# Meeting a greasy patch with charged edges: an antibody against a DUF7662 protein

How does an antibody grip a surface that is oily in one place and charged in the next? The target here is a DUF7662 domain-containing protein from Bacillaceae. Its site offers Met1, Pro2, Ile4, Val6, Leu8 and Pro9, which favor greasy partners. Around them lie acids (Glu15, Asp67), bases (Lys3, Arg60) and the aromatic rings of Tyr55 and Tyr68. A binder must cover the oily part without leaving the charges unanswered.

Both the structures and the binding effects described here are computed predictions, not laboratory measurements.

The target's sequence: MPKISVYLPLSHYLEQQVSAGKSLVKLSFNEIENLIKGELPPTARNNRNWWANSYNEKSRQCSAWLDYNWIKEDVKLKEEYVVFRYKT

The starting antibody, heavy chain (HC) then light chain (LC): VH: QVQLVQSGAEMKKPGSSVKVSCKASGGDFSTKAIDWVRQAPGQGLEWMGGILPIDDTTKYAEKFQGRLTITADRATNTAYMELSSLRFEDTAIYYCARTKRSYDFSYVFRYWGQGTLVTVSS VL: DIVMTQSPLSLPVTPGEPASISCRSNQSLLDDDGFNALNWYLQRPGQSPQVLIYFLSFRAPGVPDRFSGSGSGTDFTLKISRVEAEDVGVYYCMQSLQEPVTFGPGTKVDIK

Computed backbone of the complex, before any changes:
Amino acid sequence: MPKISVYLPLSHYLEQQVSAGKSLVKLSFNEIENLIKGELPPTARNNRNWWANSYNEKSRQCSAWLDYNWIKEDVKLKEEYVVFRYKT
Amino acid sequence: QVQLVQSGAEMKKPGSSVKVSCKASGGDFSTKAIDWVRQAPGQGLEWMGGILPIDDTTKYAEKFQGRLTITADRATNTAYMELSSLRFEDTAIYYCARTKRSYDFSYVFRYWGQGTLVTVSS
Amino acid sequence: DIVMTQSPLSLPVTPGEPASISCRSNQSLLDDDGFNALNWYLQRPGQSPQVLIYFLSFRAPGVPDRFSGSGSGTDFTLKISRVEAEDVGVYYCMQSLQEPVTFGPGTKVDIK
């Protein structure tokens, strides 16, 4: 049975921003949790490497932005936000 | 950007086989599943199966088990379907299709080939 | 296999008027995470299918907001608030909850 990625709503949001002409998006962790209607895992809140722009077999959450031509430009764990930039 | 280009139309006799190709360009071929969907004349759409090229994991609709083979060639970024023991009912347009995301089995097909007409007649 | 039905099968429309297409499944399409695995495709005359709406209500890129999807469980609706000439074609719902993924029979939308 196929399982949908819980981060699908984040991917959808980022695609809408491109359609609206935005190439830089700042999202708080709470805003992301509202989009996905769930909690970010503790590693997302406490470890910068969770947000890395790197595919590997153990960590594929970055497909939610990389496959849509966005990159994580910055993450601020203390301030609880992430910045995405659209790749040209 | 992402394009899927399929091989040309085929005229086949009952009992024979057909092999249809789907060449992908743009984006990463290996981590994105390619699925096959057919449409008989004047009819709706029917999912047949798919492949994830990086590890050759395949899925087949039970209806086609035993006569459908889906393969991928990562050297040429091309997926294939081969349907054997053709019947008149297999006359259809055959489409390849792909999702947007790597390792995505959601069946949300963002990209479609142009279709390949396979006509089975005696 | 999950059986999908649609009504009407043929829908003549006048540009500027609303249109509504119903889709039904014989099993709930609600998954364990609360997503409805119901998608809508449009096939314009002579073209390959294209996804319009995925997982109930997400519009694919480039799909105008006059298209909306709603419903839950086994009953789903695609609405076009104001039909335009380019909206002509066959609309298919499709369940993606379990394999084999299955399409509805299609609703042909034509200009009167």

Antibody residues carry an HC or LC tag and are numbered straight along each chain, not by an antibody scheme. Residues without a tag belong to the target. At the start, the HC's third loop, CDR-H3, faces Asp67, Tyr68, Arg60 and Glu15, while the LC lays aromatic rings over Ile4, Leu8 and Pro9. Each mutant below is compared with the current lead, the best design up to that point.

## Tyrosine in place of HC Arg110, leucine in place of LC Glu99

Can CDR-H3 give up an arginine while CDR-L3 gives up an acid? This mutant is predicted to bind about as well as the starting design, which stays the current lead. HC Arg110 forms a salt bridge with Glu15, and HC Tyr110 only grazes that residue. LC Glu99 had little contact to lose. In the model HC Lys100 makes a new salt bridge with Glu15, which may offset the lost one.

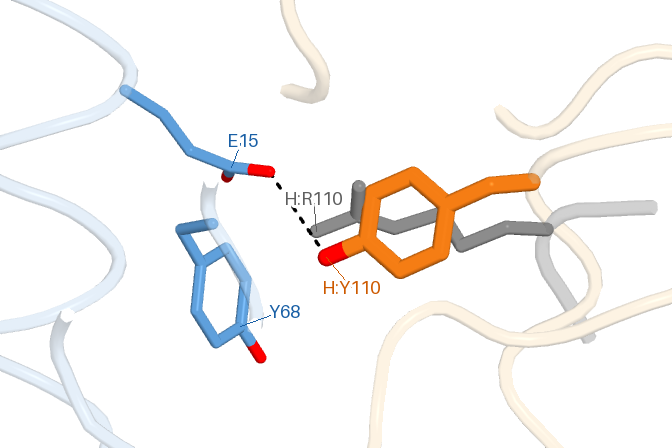
Tyrosine in place of HC Arg110, near Glu15 and Tyr68, with the old side chain in gray, the new one in orange and the target's residues in blue. Dashes in these pictures mark polar contacts in a single prediction; the discussion ignores those that don't recur across predictions.

## Lysine in place of HC Ser102

What if a small polar residue in CDR-H3 becomes long and positively charged? Predicted binding is about the same, and the lead does not change. HC Ser102 hydrogen-bonds to Asp67 through both its backbone and its side chain. HC Lys102 keeps the backbone bond, adds one to Arg60 and lies against Asp67. A positive charge suits that acid, but HC Tyr103 loses its contact with Arg60, so gain and loss may roughly cancel.

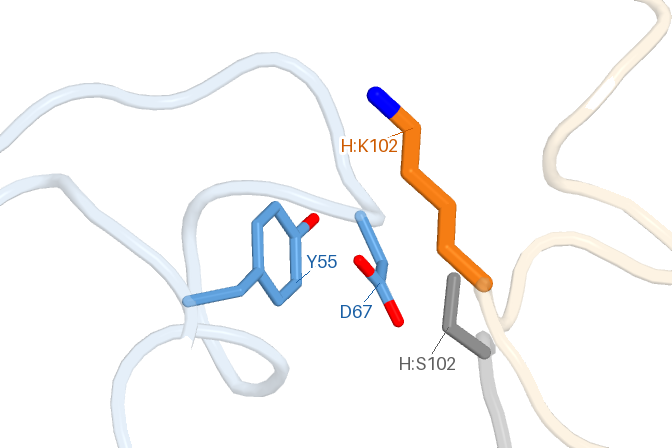
Lysine in place of HC Ser102, beside Tyr55 and Asp67.

## Serine in place of HC Phe105

Does a CDR-H3 phenylalanine matter if it makes only light contact with Pro2? The mutant is predicted to bind more weakly, so the lead stands. With HC Ser105, the model no longer places the antibody confidently on the target. Serine is small and polar where phenylalanine is large and greasy, which probably suits the surroundings less well, though the slight original contact does not explain the loss by itself.

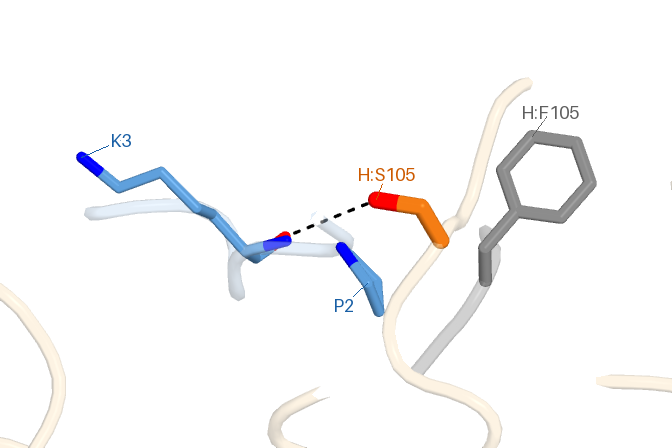
Serine in place of HC Phe105, near Pro2 and Lys3.

## Lysine in place of LC Tyr54

LC Tyr54 is a framework residue just before CDR-L2. Can a lysine do its job? It is predicted to bind more weakly, and the current lead is kept. The tyrosine rests on Leu8 and hydrogen-bonds to His12, combining a greasy face with a polar group. Lysine has no ring to offer Leu8, a likely reason for the loss, and the modelled placement becomes uncertain.

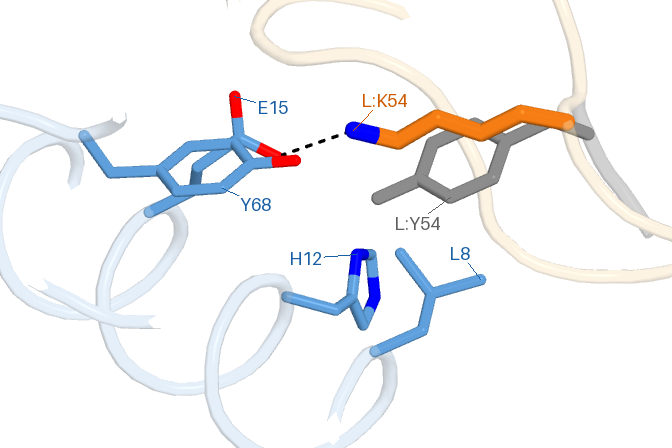
Lysine in place of LC Tyr54, with Leu8, His12, Glu15 and Tyr68.

## Leucine in place of HC Phe105 and of LC Tyr54

If serine and lysine were too polar for these two positions, would leucine at both be better? This double mutant is predicted to bind far more weakly, and the lead is unchanged. Again the model gives no trustworthy placement. Leucine is greasy but not aromatic, and it cannot make the hydrogen bond that LC Tyr54 makes to His12. The two changes came together, so their shares of the damage cannot be separated.

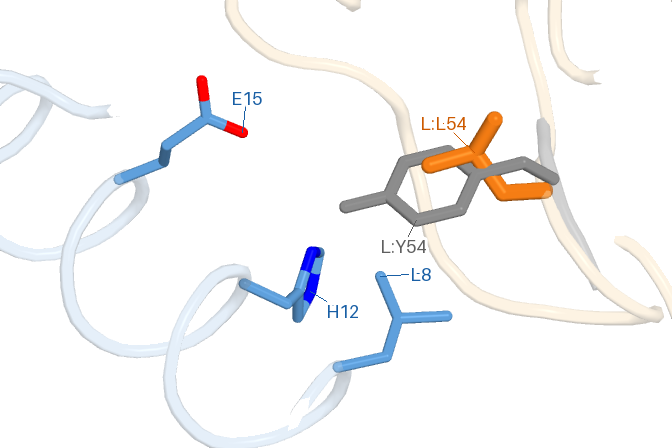
Leucine in place of LC Tyr54, laid onto the earlier design's pose, with Leu8, His12 and Glu15.

## Glutamate in place of HC Asp104

Can one extra carbon in a CDR-H3 acid make a difference? This mutant is predicted to bind far more tightly and becomes the current lead. HC Asp104 has no steady contact with the target, while HC Glu104 lightly touches Lys3, an oppositely charged partner that the longer side chain may reach better. HC Lys32, in CDR-H1, also gains a salt bridge with Asp67. These contacts look modest for so large a predicted gain, so part of it remains unexplained.

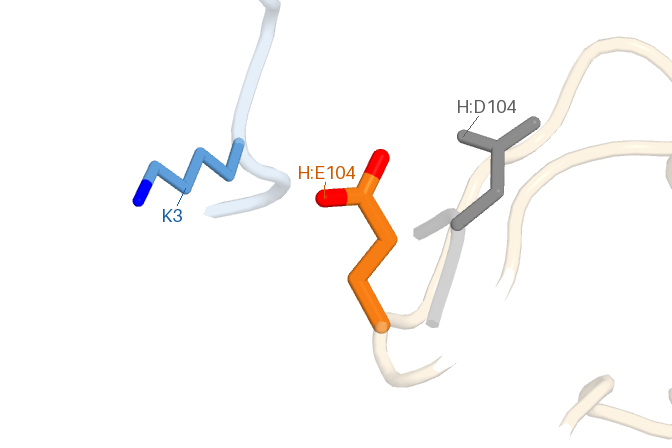
Glutamate in place of HC Asp104, near Lys3, with the old binder laid onto the new pose.

## Proline in place of LC Arg59

Is the arginine in CDR-L2 needed? Swapping it for proline leaves predicted binding about level, and the lead stays. LC Arg59 only brushes His12, whereas LC Pro59 rests more firmly against it. That extra contact brings no visible benefit, perhaps because it comes with the loss of a charged, flexible side chain.

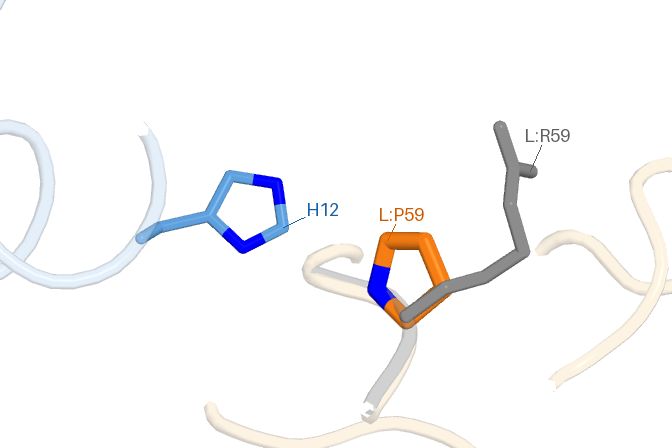
Proline in place of LC Arg59, beside His12.

## Threonine in place of HC Ser102

Would one more methyl group help at HC 102? The prediction is again roughly even, and the lead holds. HC Thr102 keeps both hydrogen bonds to Asp67 and adds one to Tyr55. Meanwhile HC Arg101 gains a salt bridge with Asp67 as HC Lys32 loses its own. One positive residue appears to stand in for another at the same acid.

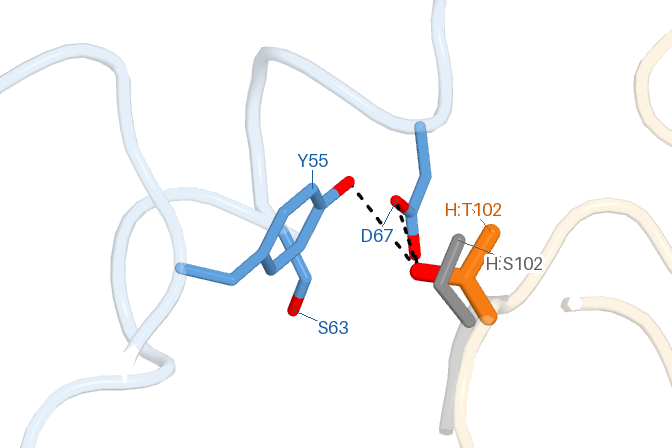
Threonine in place of HC Ser102, with Tyr55, Ser63 and Asp67.

## Isoleucine in place of HC Tyr103

Can a greasy, non-aromatic side chain replace this CDR-H3 tyrosine? The mutant is predicted to bind far more weakly, so the lead is retained. HC Tyr103 lies against Tyr55 and Arg60 and hydrogen-bonds to Arg60 through its backbone. HC Ile103 keeps only the packing on Arg60. Losing an aromatic partner for Tyr55 probably hurts, and the HC Lys32 salt bridge with Asp67 disappears as well.

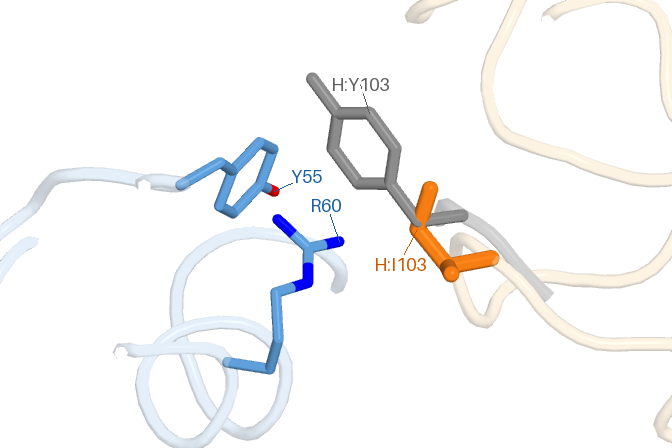
Isoleucine in place of HC Tyr103, with Tyr55 and Arg60.

## Tyrosine in place of LC Phe55

What does a single added hydroxyl do in CDR-L2? This mutant is predicted to bind more tightly and becomes the current lead. Yet the listed contacts are identical: both rings rest on Ile4 and Leu8. Tyrosine keeps the aromatic surface and adds a polar group, but the contacts do not show where the advantage comes from.

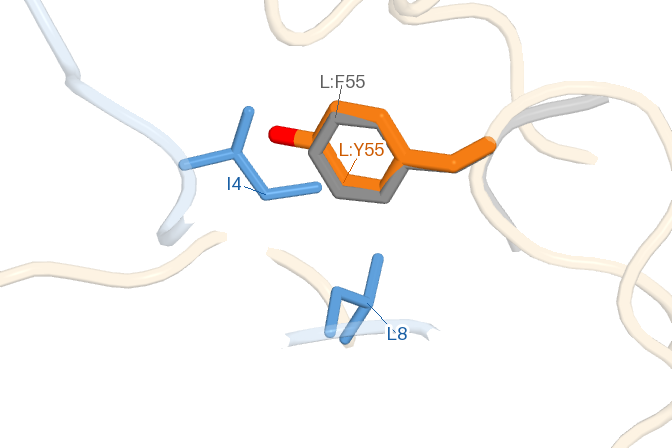
Tyrosine in place of LC Phe55, over Ile4 and Leu8.

## Glycine in place of HC Tyr103

What if the side chain at HC 103 is removed altogether? Binding is predicted to be weaker, and the lead remains. The backbone hydrogen bond to Arg60 survives, but the packing on Tyr55 and Arg60 goes. The missing ring is a plausible cause. Still, isoleucine kept more contact here and fared worse against its own lead, so lost contact cannot be the whole story.

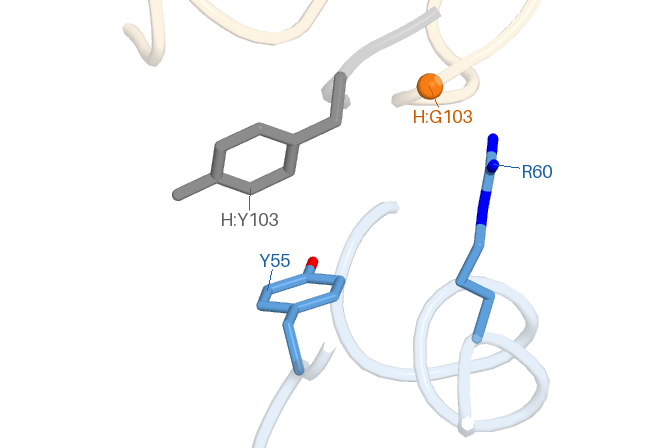
Glycine in place of HC Tyr103, with Tyr55 and Arg60.

## Isoleucine in place of LC Asp33

Is it wise to trade a charged residue in CDR-L1 for a greasy one? Here the mutant is predicted to bind more tightly, and it is the new current lead. LC Asp33 has a salt bridge with Lys3 and touches Val6. LC Ile33 gives up the salt bridge and settles against Ile4 and Val6. Greasy contact with greasy neighbors seems to be worth more here than the charge pair.

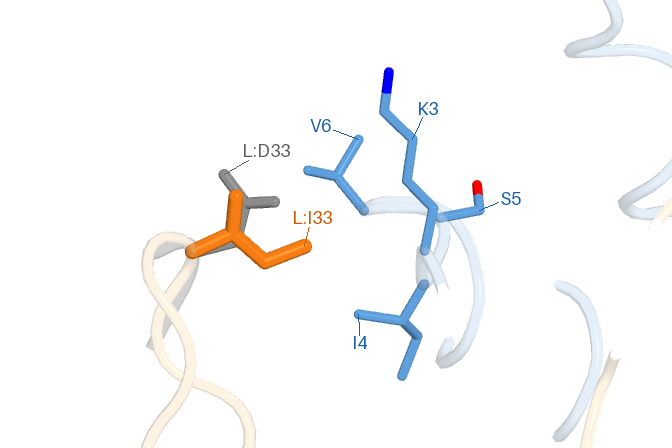
Isoleucine in place of LC Asp33, among Lys3, Ile4, Ser5 and Val6.

## Tyrosine in place of LC Leu97

Does an aromatic ring in CDR-L3 improve on leucine? Predicted binding barely moves, and the lead is not replaced. Both side chains lie against Met1. Since either offers it a greasy surface, an even result is reasonable.

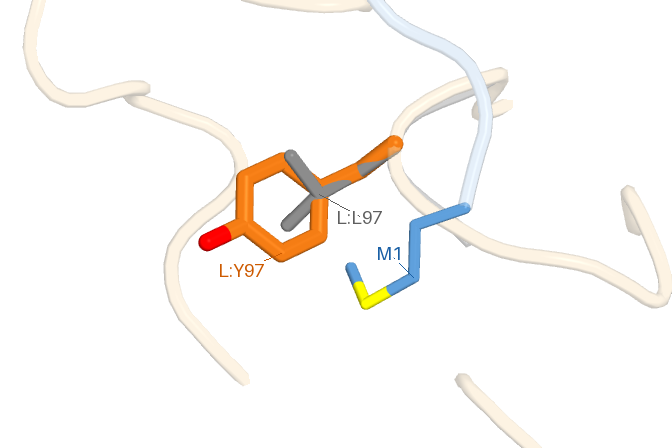
Tyrosine in place of LC Leu97, beside Met1.

## Serine in place of LC Asp31, tyrosine in place of LC Leu97

What if that same tyrosine arrives with the loss of an acid in CDR-L1? The pair is predicted to bind more tightly and becomes the current lead. The contacts hardly differ: residue 31 brushes Ile4 before and after, and residue 97 still covers Met1. Tyrosine alone made no clear difference, so serine probably contributes, perhaps because it puts no charge beside greasy Ile4. It was not tried alone, so the two may also depend on each other.

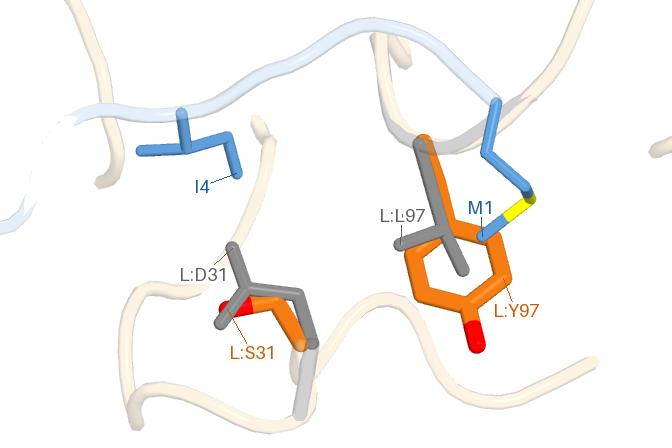
Serine in place of LC Asp31 and tyrosine in place of LC Leu97, near Ile4 and Met1.

## Asparagine in place of HC Tyr103, tryptophan in place of LC Tyr54

Can a larger ring on the LC accompany the loss of one on the HC? This double mutant is predicted to bind about equally well, and the lead stays put. HC Asn103 loses Tyr55 and only grazes Arg60. LC Trp54 loses the hydrogen bond to His12 but spreads over Leu8, His12 and Tyr68. The broader aromatic contact may compensate for what is lost, though the pairing hides each change's own effect.

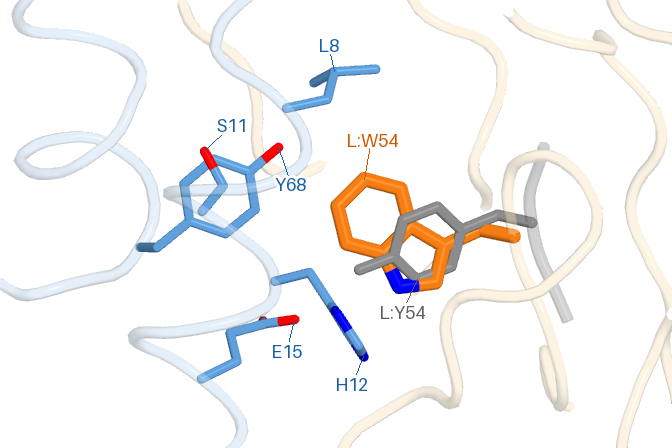
Tryptophan in place of LC Tyr54, among Leu8, Ser11, His12, Glu15 and Tyr68.

## Threonine in place of HC Phe105, asparagine in place of LC Ile33

Will two greasy positions accept polar residues? Together these changes are predicted to bind more weakly, leaving the lead as it was. HC Thr105 still makes light contact, now with Pro2 and Lys3. LC Asn33 gives up its packing on Ile4 for a hydrogen bond to that residue's backbone, while still touching Val6. Less greasy surface is a likely cause, but the blame cannot be divided.

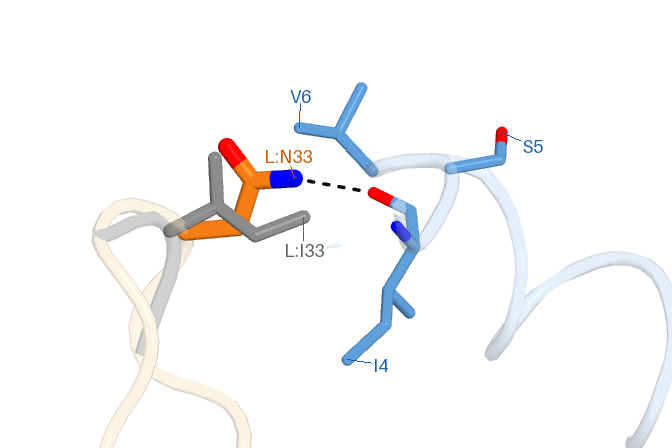
Asparagine in place of LC Ile33, with Ile4, Ser5 and Val6.

## Lysine in place of LC Arg59

Does it matter which positive residue sits at LC 59? Apparently little: predicted binding is about the same, and the lead does not move. Arginine and lysine share a charge, and each only skims His12.

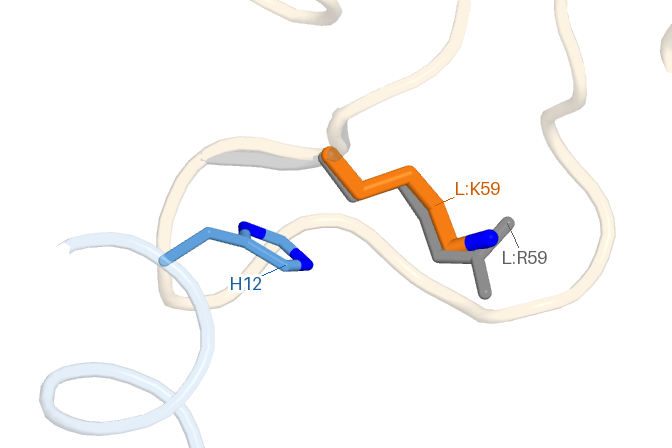
Lysine in place of LC Arg59, near His12.

## Histidine in place of HC Arg101 and of LC Tyr54

Can histidine serve in CDR-H3 and the LC framework at once? The mutant is predicted to bind far more weakly, and the lead is kept. HC Arg101 hydrogen-bonds to Ser63 and lies on Tyr68; HC His101 contacts only Tyr68. LC His54 loses the bond to His12 and most of its hold on Leu8. A smaller ring probably covers Leu8 less well, but the two changes cannot be judged separately.

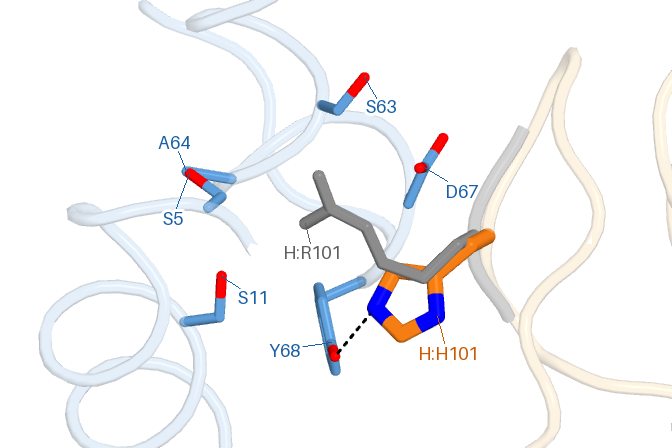
Histidine in place of HC Arg101, with Ser5, Ser11, Ser63, Ala64, Asp67 and Tyr68.

## The best design

The overall best is the lead that carries glutamate at HC 104 and serine, isoleucine, tyrosine and tyrosine at LC 31, 33, 55 and 97. It is predicted to bind far more tightly than the starting antibody, with a confidently modelled interface.

Its sequence, HC then LC: VH: QVQLVQSGAEMKKPGSSVKVSCKASGGDFSTKAIDWVRQAPGQGLEWMGGILPIDDTTKYAEKFQGRLTITADRATNTAYMELSSLRFEDTAIYYCARTKRSYEFSYVFRYWGQGTLVTVSS VL: DIVMTQSPLSLPVTPGEPASISCRSNQSLLSDIGFNALNWYLQRPGQSPQVLIYYLSFRAPGVPDRFSGSGSGTDFTLKISRVEAEDVGVYYCMQSYQEPVTFGPGTKVDIK

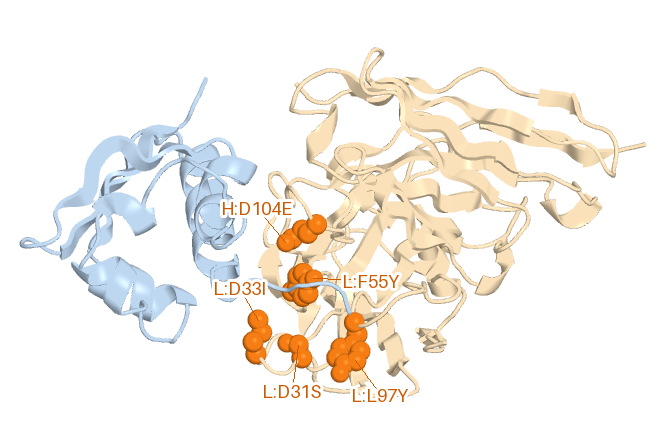
The whole final complex, with the target in pale blue, the binder in pale orange and the side chains that differ from the start as orange spheres.

## What this target wants from a binder

The predictions favor an LC that covers the oily patch. LC 33 does better greasy than acidic over Ile4 and Val6, and LC 55 does better as tyrosine than phenylalanine over Ile4 and Leu8. LC 54 favors a large aromatic: lysine weakens predicted binding, leucine and histidine appear only in much weaker pairs, and tryptophan appears in a pair that holds level. Tyrosine at LC 97 is neutral alone and part of a gain beside serine at LC 31.

On the HC, the predictions favor glutamate at 104, near Lys3, and phenylalanine at 105, where serine is worse. Tyrosine at 103 suits Tyr55 and Arg60; isoleucine and glycine both cost binding, while asparagine holds level only alongside LC Trp54. Asp67 and Glu15 call for positive or hydrogen-bonding partners, but which residue supplies them seems flexible, as the changes at HC 102 and 110 suggest. LC 59 is tolerant too.

What to avoid, on these predictions, is shrinking the aromatic residues at HC 103 and LC 54, or spending polar groups where the target is greasy. A new contact is also no guarantee of a gain: several mutants added one and stood still.